The binder covered a mostly helical patch on the target, a prolyl 4-hydroxylase alpha subunit Fe(2+) 2OG dioxygenase domain-containing protein. The patch consisted of a loop near the N-terminus, the helix following it, and a helical stretch from further along the chain.

Target sequence: MAKLEIKENVMPTSYVRHLYNVVTDVSFDWHYIHDATFEEQRTGSPSFSHLLYNNGHKSPHFNTFIPPLLEAVGEVNLIRVRLGCLLSNILNPQNNTHVDFEYPHMVGLYYINDADGPTCVWTEDGLQKVEAQSNRFVLFDGKYKHASTCPMAMPSRFVITYNFTQ

The starting design, an 83-residue minibinder: FKYKEKYLKIAEKYGINLEEILDFIREGEEYERKIKEAKERVAKSGSKEDIEELKELERMYKMFLVYLERFTRLNIAKYLARQ

A model of the two together, with the target as the first chain:
């Protein structure tokens, strides 16, 4: 059985282009993340995020960005939904290996744009790399450690992270 | 695309981005073209491969229509919130 489930072309192309236009609009509420999650050493890169859903609270953009999860998986019990923007970084492109939560959960990743910068997931089958390709959905068990990679050639990489239980 | 004028009127009324609504409309036109061509192939061949291709195109078109409607409803809500 596959440890990572990958689905292509999850949304209509015009809808994906709309999502890209929203996240690149000058008025979009990006919040700077310095990636100071470690007190002893810095291993991640600065990035931007937008929290779409957390603990019952929804951003005004939630309804715009929830459809990829609904199409790829269906109805779920949401924990957190976050938009991420990784900027180009040629010096230290891979970010910290992590799990999102220590308790049982699922991870869904939806790539809004094409970018060089795979998602790395460590499973019982070893290291799995998934390229950031527009309109791709990746599903895996949250127990697997994973790391994002900043793009080197593309200026930015936009991904939605869905954390949920089924 | 049979809903073109409907959505152009909605876009004008609610200030929906013209480039975006035209992008959706072009995708709708492409689905209608592909479905017409797939129906012609099924009528000529009757093959299982052609029938399955048509079914998949029709499923994708239905999904496209759902998200065209969702896109417009979200923009209408945004417009009304600014009033």

Nothing here was measured in a lab; both the structures and the outcomes were computed. Each variant was made from the running best and compared with it.

Swapping Glu20 to His, in the binder's second helix, was predicted to make binding far weaker. The glutamate had hydrogen bonded to the target's His18 and Asn21 while resting against His18. With histidine there, the binder could not be placed reliably on the target. A plausible reading is that a rigid, mostly neutral ring could not replace a flexible carboxylate that reached both partners.

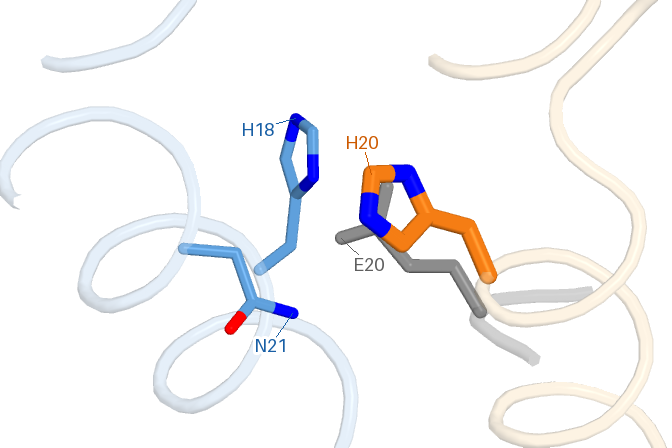
Glu20 to His beside the target's His18 and Asn21, with the old side chain in gray, the new one in orange and target residues in blue. In every panel, a dashed line is a polar contact in that particular model; the description keeps to bonds found in a majority of the models.

Phe64 to Leu, in the binder's third helix, was expected to help. Both side chains lay against the target's Pro12, so the contacts did not explain the gain, although leucine is a reasonable nonpolar partner for a proline ring. This variant became the running best.

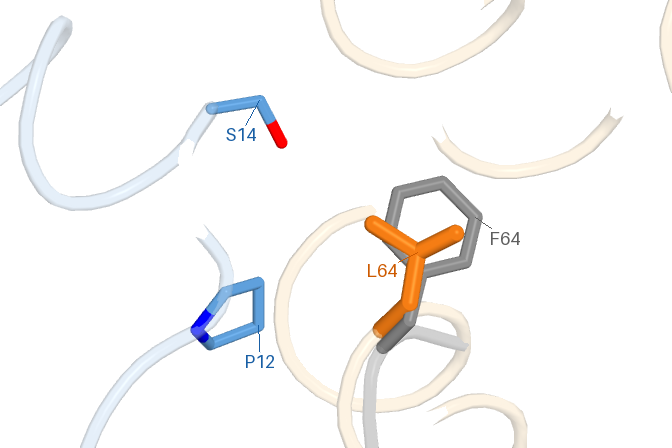
Phe64 to Leu, with the target's Pro12 and Ser14.

With Glu69 to Ala, predicted binding stayed about the same. This third-helix position had no lasting contact with the target as either residue, which probably explains why losing the charge mattered so little. The swap was not kept.

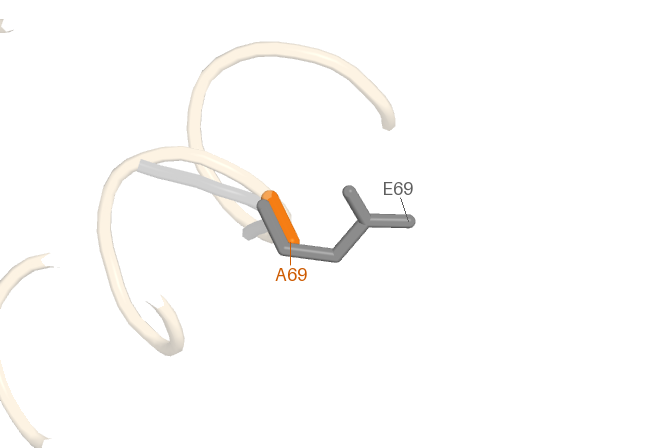
Glu69 to Ala, with no target residue near enough to be drawn.

A variant combining Phe24 to Met, Met60 to Gln and Leu64 to Met was predicted to bind far more weakly. The binder's Phe24, on the second helix, had sat against the target's Ser14 and Tyr15, and its Leu64 against Pro12, while its Met60 had no consistent partner. The variant gave no trustworthy arrangement of the complex. Losing a flat aromatic face beside Tyr15 is a possible cause, but the swaps were not tested separately.

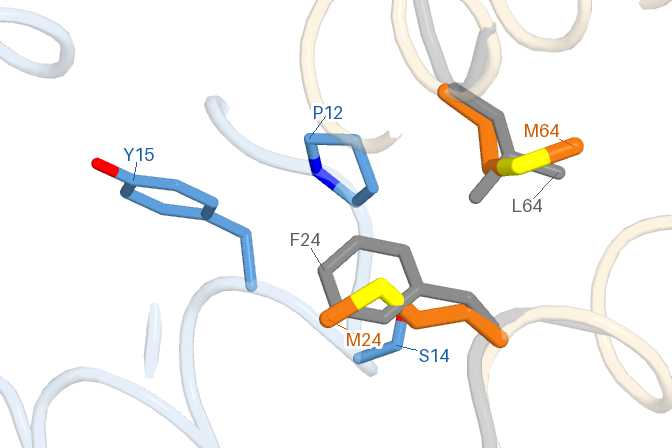
Phe24 to Met and Leu64 to Met, overlaid on the earlier design's pose, with the target's Pro12, Ser14 and Tyr15.

Making Phe24 to Lys, Glu27 to Thr and Leu74 to Asn together was expected to hurt badly. The binder's Glu27, also on the second helix, had lain against the target's Pro12 and Thr13, hydrogen bonding to the backbone of Thr13 and Ser14 and to the Ser14 side chain. Those last two residues begin a helix, where exposed backbone NH groups suit a carboxylate. Threonine is short and uncharged, and the other swaps put polar groups where Phe24 had met the target's Tyr15 and Leu74 its Thr64. Any of these could have contributed, and no dependable binding position emerged.

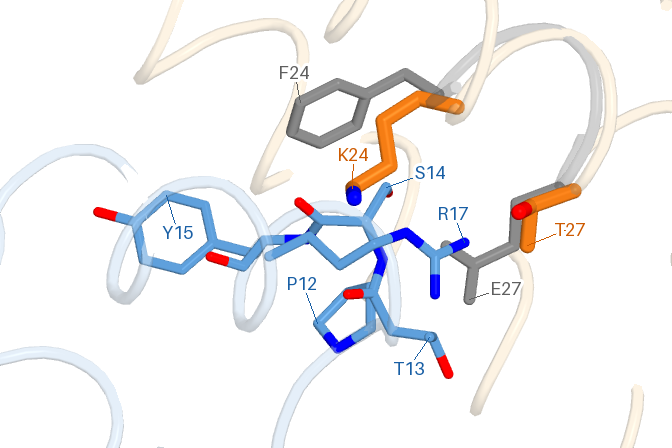
Glu27 to Thr and Phe24 to Lys, superimposed on the earlier design's pose, with the target's Pro12, Thr13, Ser14 and Tyr15.

Val66 to Lys gave a design predicted to bind more tightly. The valine, on the third helix, had made no regular contact, whereas the lysine formed a salt bridge with the target's Glu71. A long, positively charged side chain apparently reached an acid that valine could not, without giving up an existing interaction. Lys66 joined Leu64 in the running best.

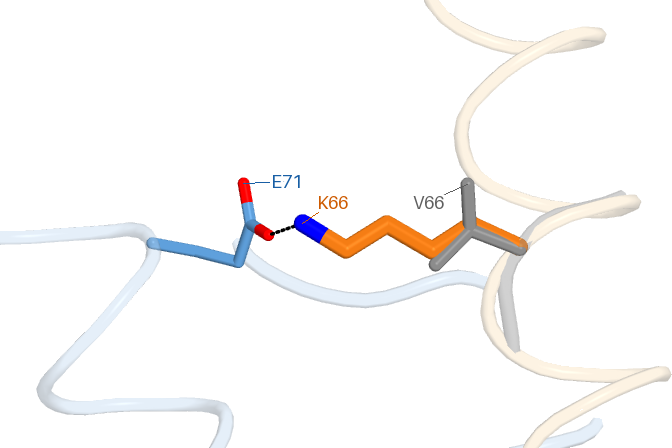
Val66 to Lys, with the target's Glu71.

Glu20 to Leu, Phe24 to Tyr and Met63 to Trp, taken together, were predicted to weaken binding greatly. Leu20 still touched the target's His18 but could not make the hydrogen bonds to it or to Asn21. Tyr24 stayed on the target's Ser14, left Tyr15 and hydrogen bonded to His18. On the third helix, Met63 had contacted the target's Val10, Met11, Pro12 and Glu71; the bulkier tryptophan gave up Val10, added Tyr15 and Pro67, and hydrogen bonded to Glu71.

The binder also shifted. Its Arg59 gained a hydrogen bond to the target's Val10 backbone and a salt bridge to Glu71, and its Met60 met Met11, but its Lys66 lost the salt bridge and its Tyr67 came away from Met11 and Pro12. The new contacts seemingly did not make up for those they displaced.

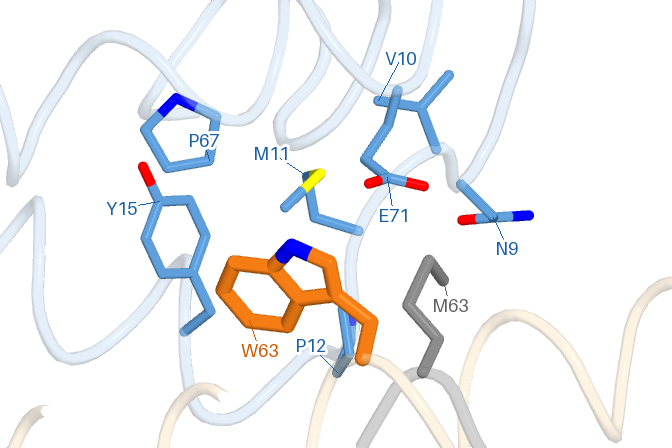
Met63 to Trp, with target residues including Val10, Met11, Pro12, Tyr15, Pro67 and Glu71.

The combination of Asp23 to Gln, Glu27 to Tyr and Tyr67 to Gly was expected to hurt severely. The binder's Asp23, on the second helix, had touched the target's Ser14 and formed a salt bridge with Arg17. Its Tyr67 had spanned the target's Met11, Pro12, Tyr15, Pro67 and Glu71, with a hydrogen bond to Glu71. The swaps removed that ring, the charge facing Arg17 and the carboxylate at the start of the target helix, and glycine also tends to destabilize helices. The variant's placement was too uncertain to read new contacts from, and no single loss could be blamed.

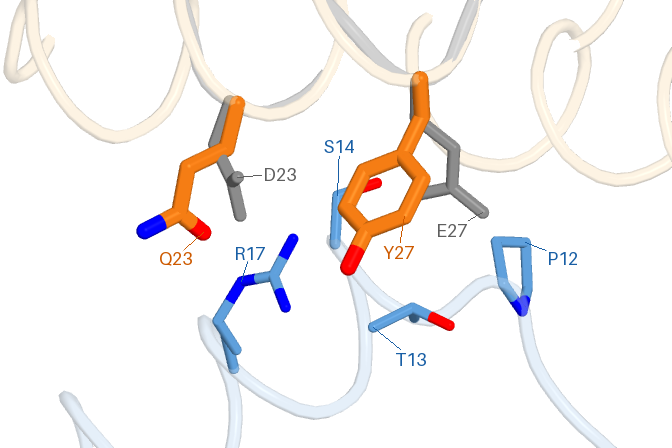
Glu27 to Tyr and Asp23 to Gln, laid over the earlier design's pose, with the target's Pro12, Thr13, Ser14 and Arg17.

After the swap of Glu20 to Asp, the design was predicted to bind more weakly. Aspartate kept the hydrogen bond to the target's Asn21 but neither bonded to nor rested on His18. Since the charge was unchanged and the side chain just one carbon shorter, reach appeared to matter here. Keeping a carboxylate on Asn21 may be why the cost was smaller than with histidine.

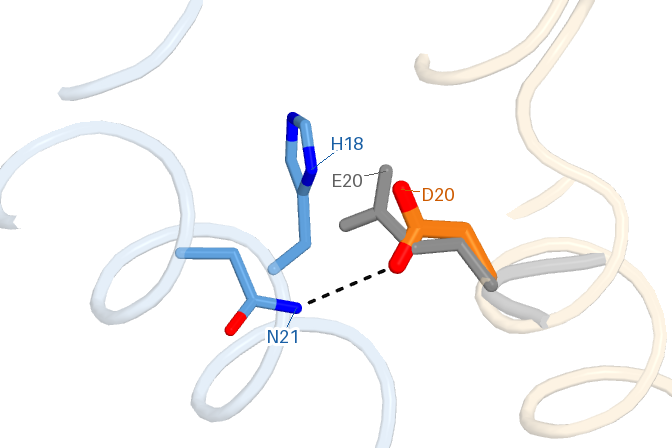
Glu20 to Asp, with the target's His18 and Asn21.

Leu64 to Phe, restoring the starting residue, was expected to make little difference. Either residue leaned on the target's Pro12, and the binder's Glu27 picked up a close contact with Ser14. Leucine's earlier advantage did not show with Lys66 present, for reasons the contacts left unclear. Leu64 stayed.

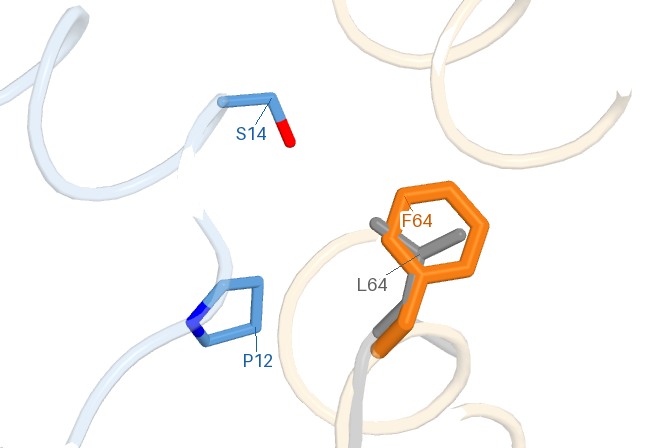
Leu64 to Phe, with the target's Pro12 and Ser14.

A variant carrying Glu27 to Ser, Leu64 to Tyr and Tyr67 to Ile was predicted to bind much more weakly. It could not be positioned with any certainty, so only the old contacts offered clues. Serine was probably too short to reproduce the glutamate's hydrogen bonds to the target's Thr13 and Ser14. Isoleucine lacked both the broad ring and the hydroxyl for the target's Glu71, while Tyr64 added bulk where leucine had met Pro12.

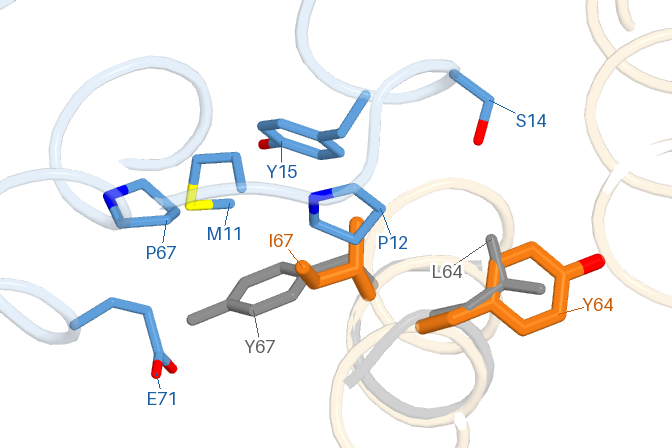
Tyr67 to Ile and Leu64 to Tyr, overlaid on the earlier design's pose, with the target's Met11, Pro12, Tyr15, Pro67 and Glu71.

Met63 to Gln, Arg70 to Leu and Ala77 to Glu, all on the third helix, were together expected to help. Gln63 kept the methionine's contacts with the target's Pro12 and Glu71, lost Met11, and added hydrogen bonds to the Val10 backbone and to Glu71. Arg70 had hydrogen bonded to the target's Asn63 backbone and rested on Pro67, whereas Leu70 only grazed those residues and Tyr15. Binder position 77 had no persistent contact before or after.

An amide suits a spot lined by exposed backbone and an acid, but the gain could not be assigned to Gln63 alone. All three swaps entered the running best.

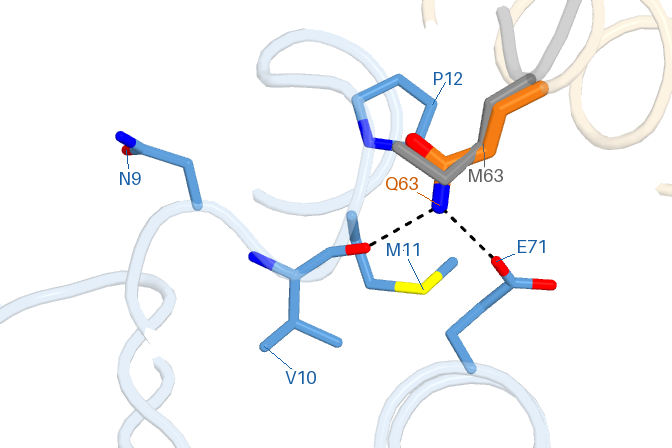
Met63 to Gln, with the target's Asn9, Val10, Met11, Pro12 and Glu71.

Changing Lys66 to Arg left predicted binding essentially unchanged. Arginine formed a salt bridge with the target's Glu71 just as lysine had, suggesting that a positive charge on a long side chain mattered more than its exact shape. Lys66 was retained.

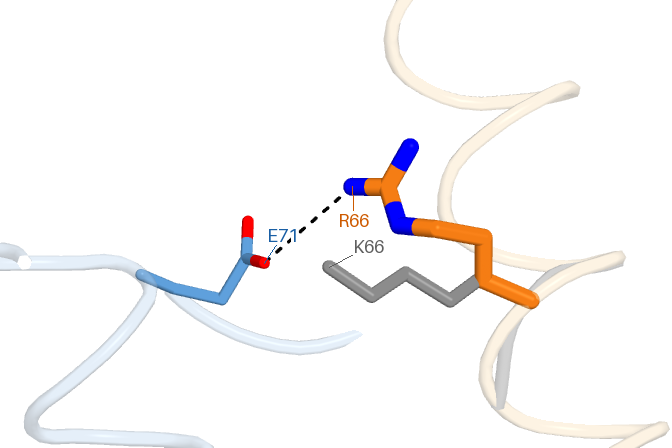
Lys66 to Arg, with the target's Glu71.

With Glu20 to Leu, Glu27 to Asp and Leu64 to Asn, the design was predicted to bind far more weakly. Leu20 again lay against the target's His18 without hydrogen bonding. Asp27 held on to the backbone and side chain of the target's Ser14 but lost Pro12 and Thr13, and Asn64 only brushed Pro12. Elsewhere, the binder's Asp23 no longer nestled against Ser14 and Arg17, nor its Gln63 against Glu71. Several shorter side chains at once seemed to loosen the fit even beyond the swapped positions.

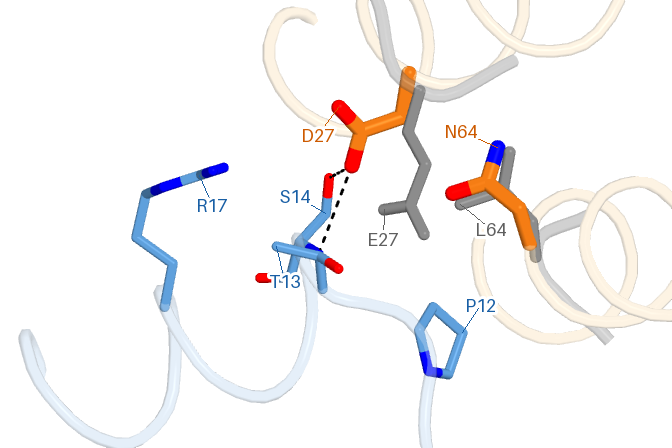
Glu27 to Asp and Leu64 to Asn, with the target's Pro12, Thr13, Ser14 and Arg17.

Swapping Phe24 to Glu, Gln63 to Met and Phe71 to Leu was expected to hurt a great deal. Glu24 kept the target's Ser14 but lost Tyr15, and Met63 regained Met11 while giving up the hydrogen bonds to Val10 and Glu71. On the third helix, Leu71 touched the target's Tyr15 as well as His18, which phenylalanine had already contacted. The binder's Asp23 also slipped off Ser14, and its Tyr67 off Pro12. Putting a charge in place of the Phe24 ring was a plausible cost, though it was not isolated.

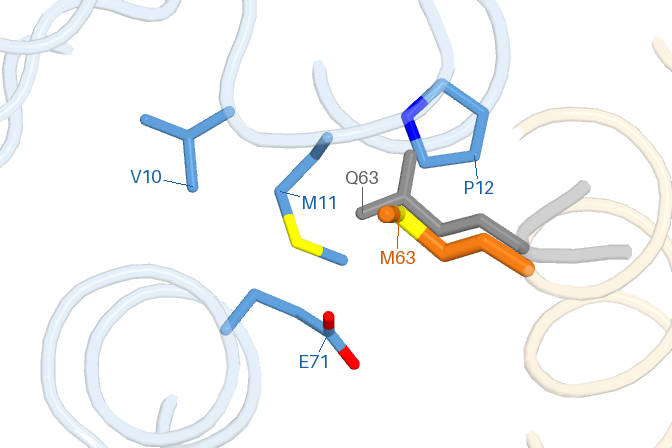
Gln63 to Met, with the target's Val10, Met11, Pro12 and Glu71.

Leu64 to Phe, now tried alongside Gln63, Leu70 and Glu77, was expected neither to help nor to hurt. Both residues again sat against the target's Pro12, which appeared to accept an aliphatic or an aromatic partner in this setting. The swap was not carried forward.

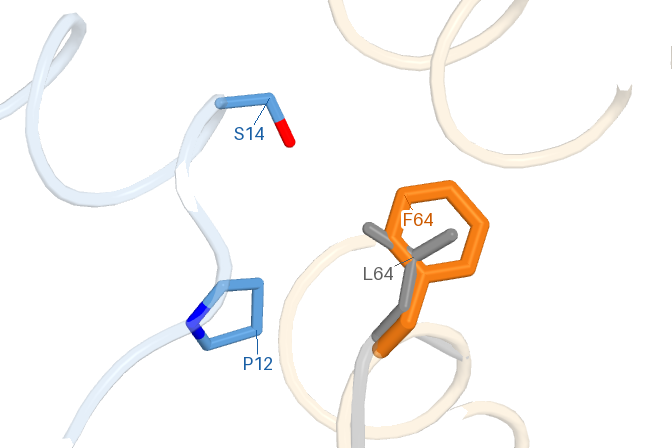
Leu64 to Phe, shown near the target's Pro12 and Ser14.

The best design overall carried Met63 to Gln, Phe64 to Leu, Val66 to Lys, Arg70 to Leu and Ala77 to Glu. It was predicted to bind far more tightly than the starting design, and its interface was modelled with confidence.

Final sequence: FKYKEKYLKIAEKYGINLEEILDFIREGEEYERKIKEAKERVAKSGSKEDIEELKELERMYKQLLKYLELFTRLNIEKYLARQ

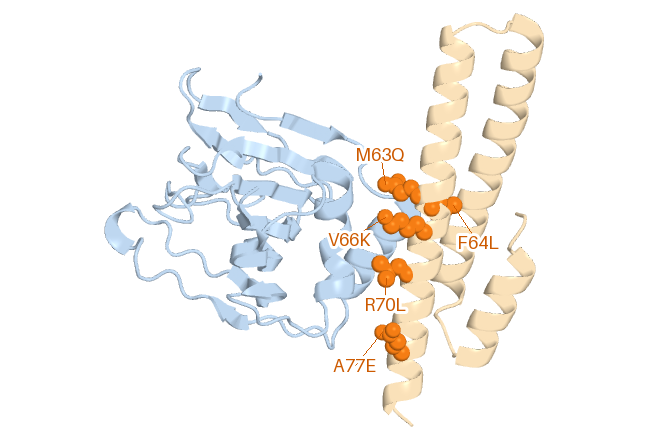
The whole final complex, with the target in pale blue, the binder in pale orange and the side chains that differ from the start as orange spheres.

On the binder's second helix, the predictions favored acidic residues around a nonpolar ring. Glu20 had the clearest support, since it reached both His18 and Asn21 on the target and neither aspartate nor histidine could stand in for it. Glu27 bonded to the start of the target helix at Thr13 and Ser14, Asp23 paired with the target's Arg17, and Phe24 covered its Ser14 and Tyr15. Those three binder residues were changed only in combinations, so their individual importance was less certain.

On the third helix, the favored design had Tyr67 bridging the target's loop and helices, a nonpolar residue at position 64 against Pro12, Phe71 against His18, and Leu74 against Asn63 and Thr64. The target's Glu71 was well served by lysine or arginine at binder position 66, along with hydrogen bonds from Tyr67 and Gln63, the latter supported only as part of a group of swaps.

The predictions argued against shortening the glutamates at binder positions 20 and 27, neutralizing the second helix's interface acids, replacing the rings of Phe24 or Tyr67, or putting polar side chains at the nonpolar contacts made by Leu64 and Leu74, although most of that evidence came from combined swaps. They favored adding polar partners around the target's Glu71 while leaving the binder seated where it was.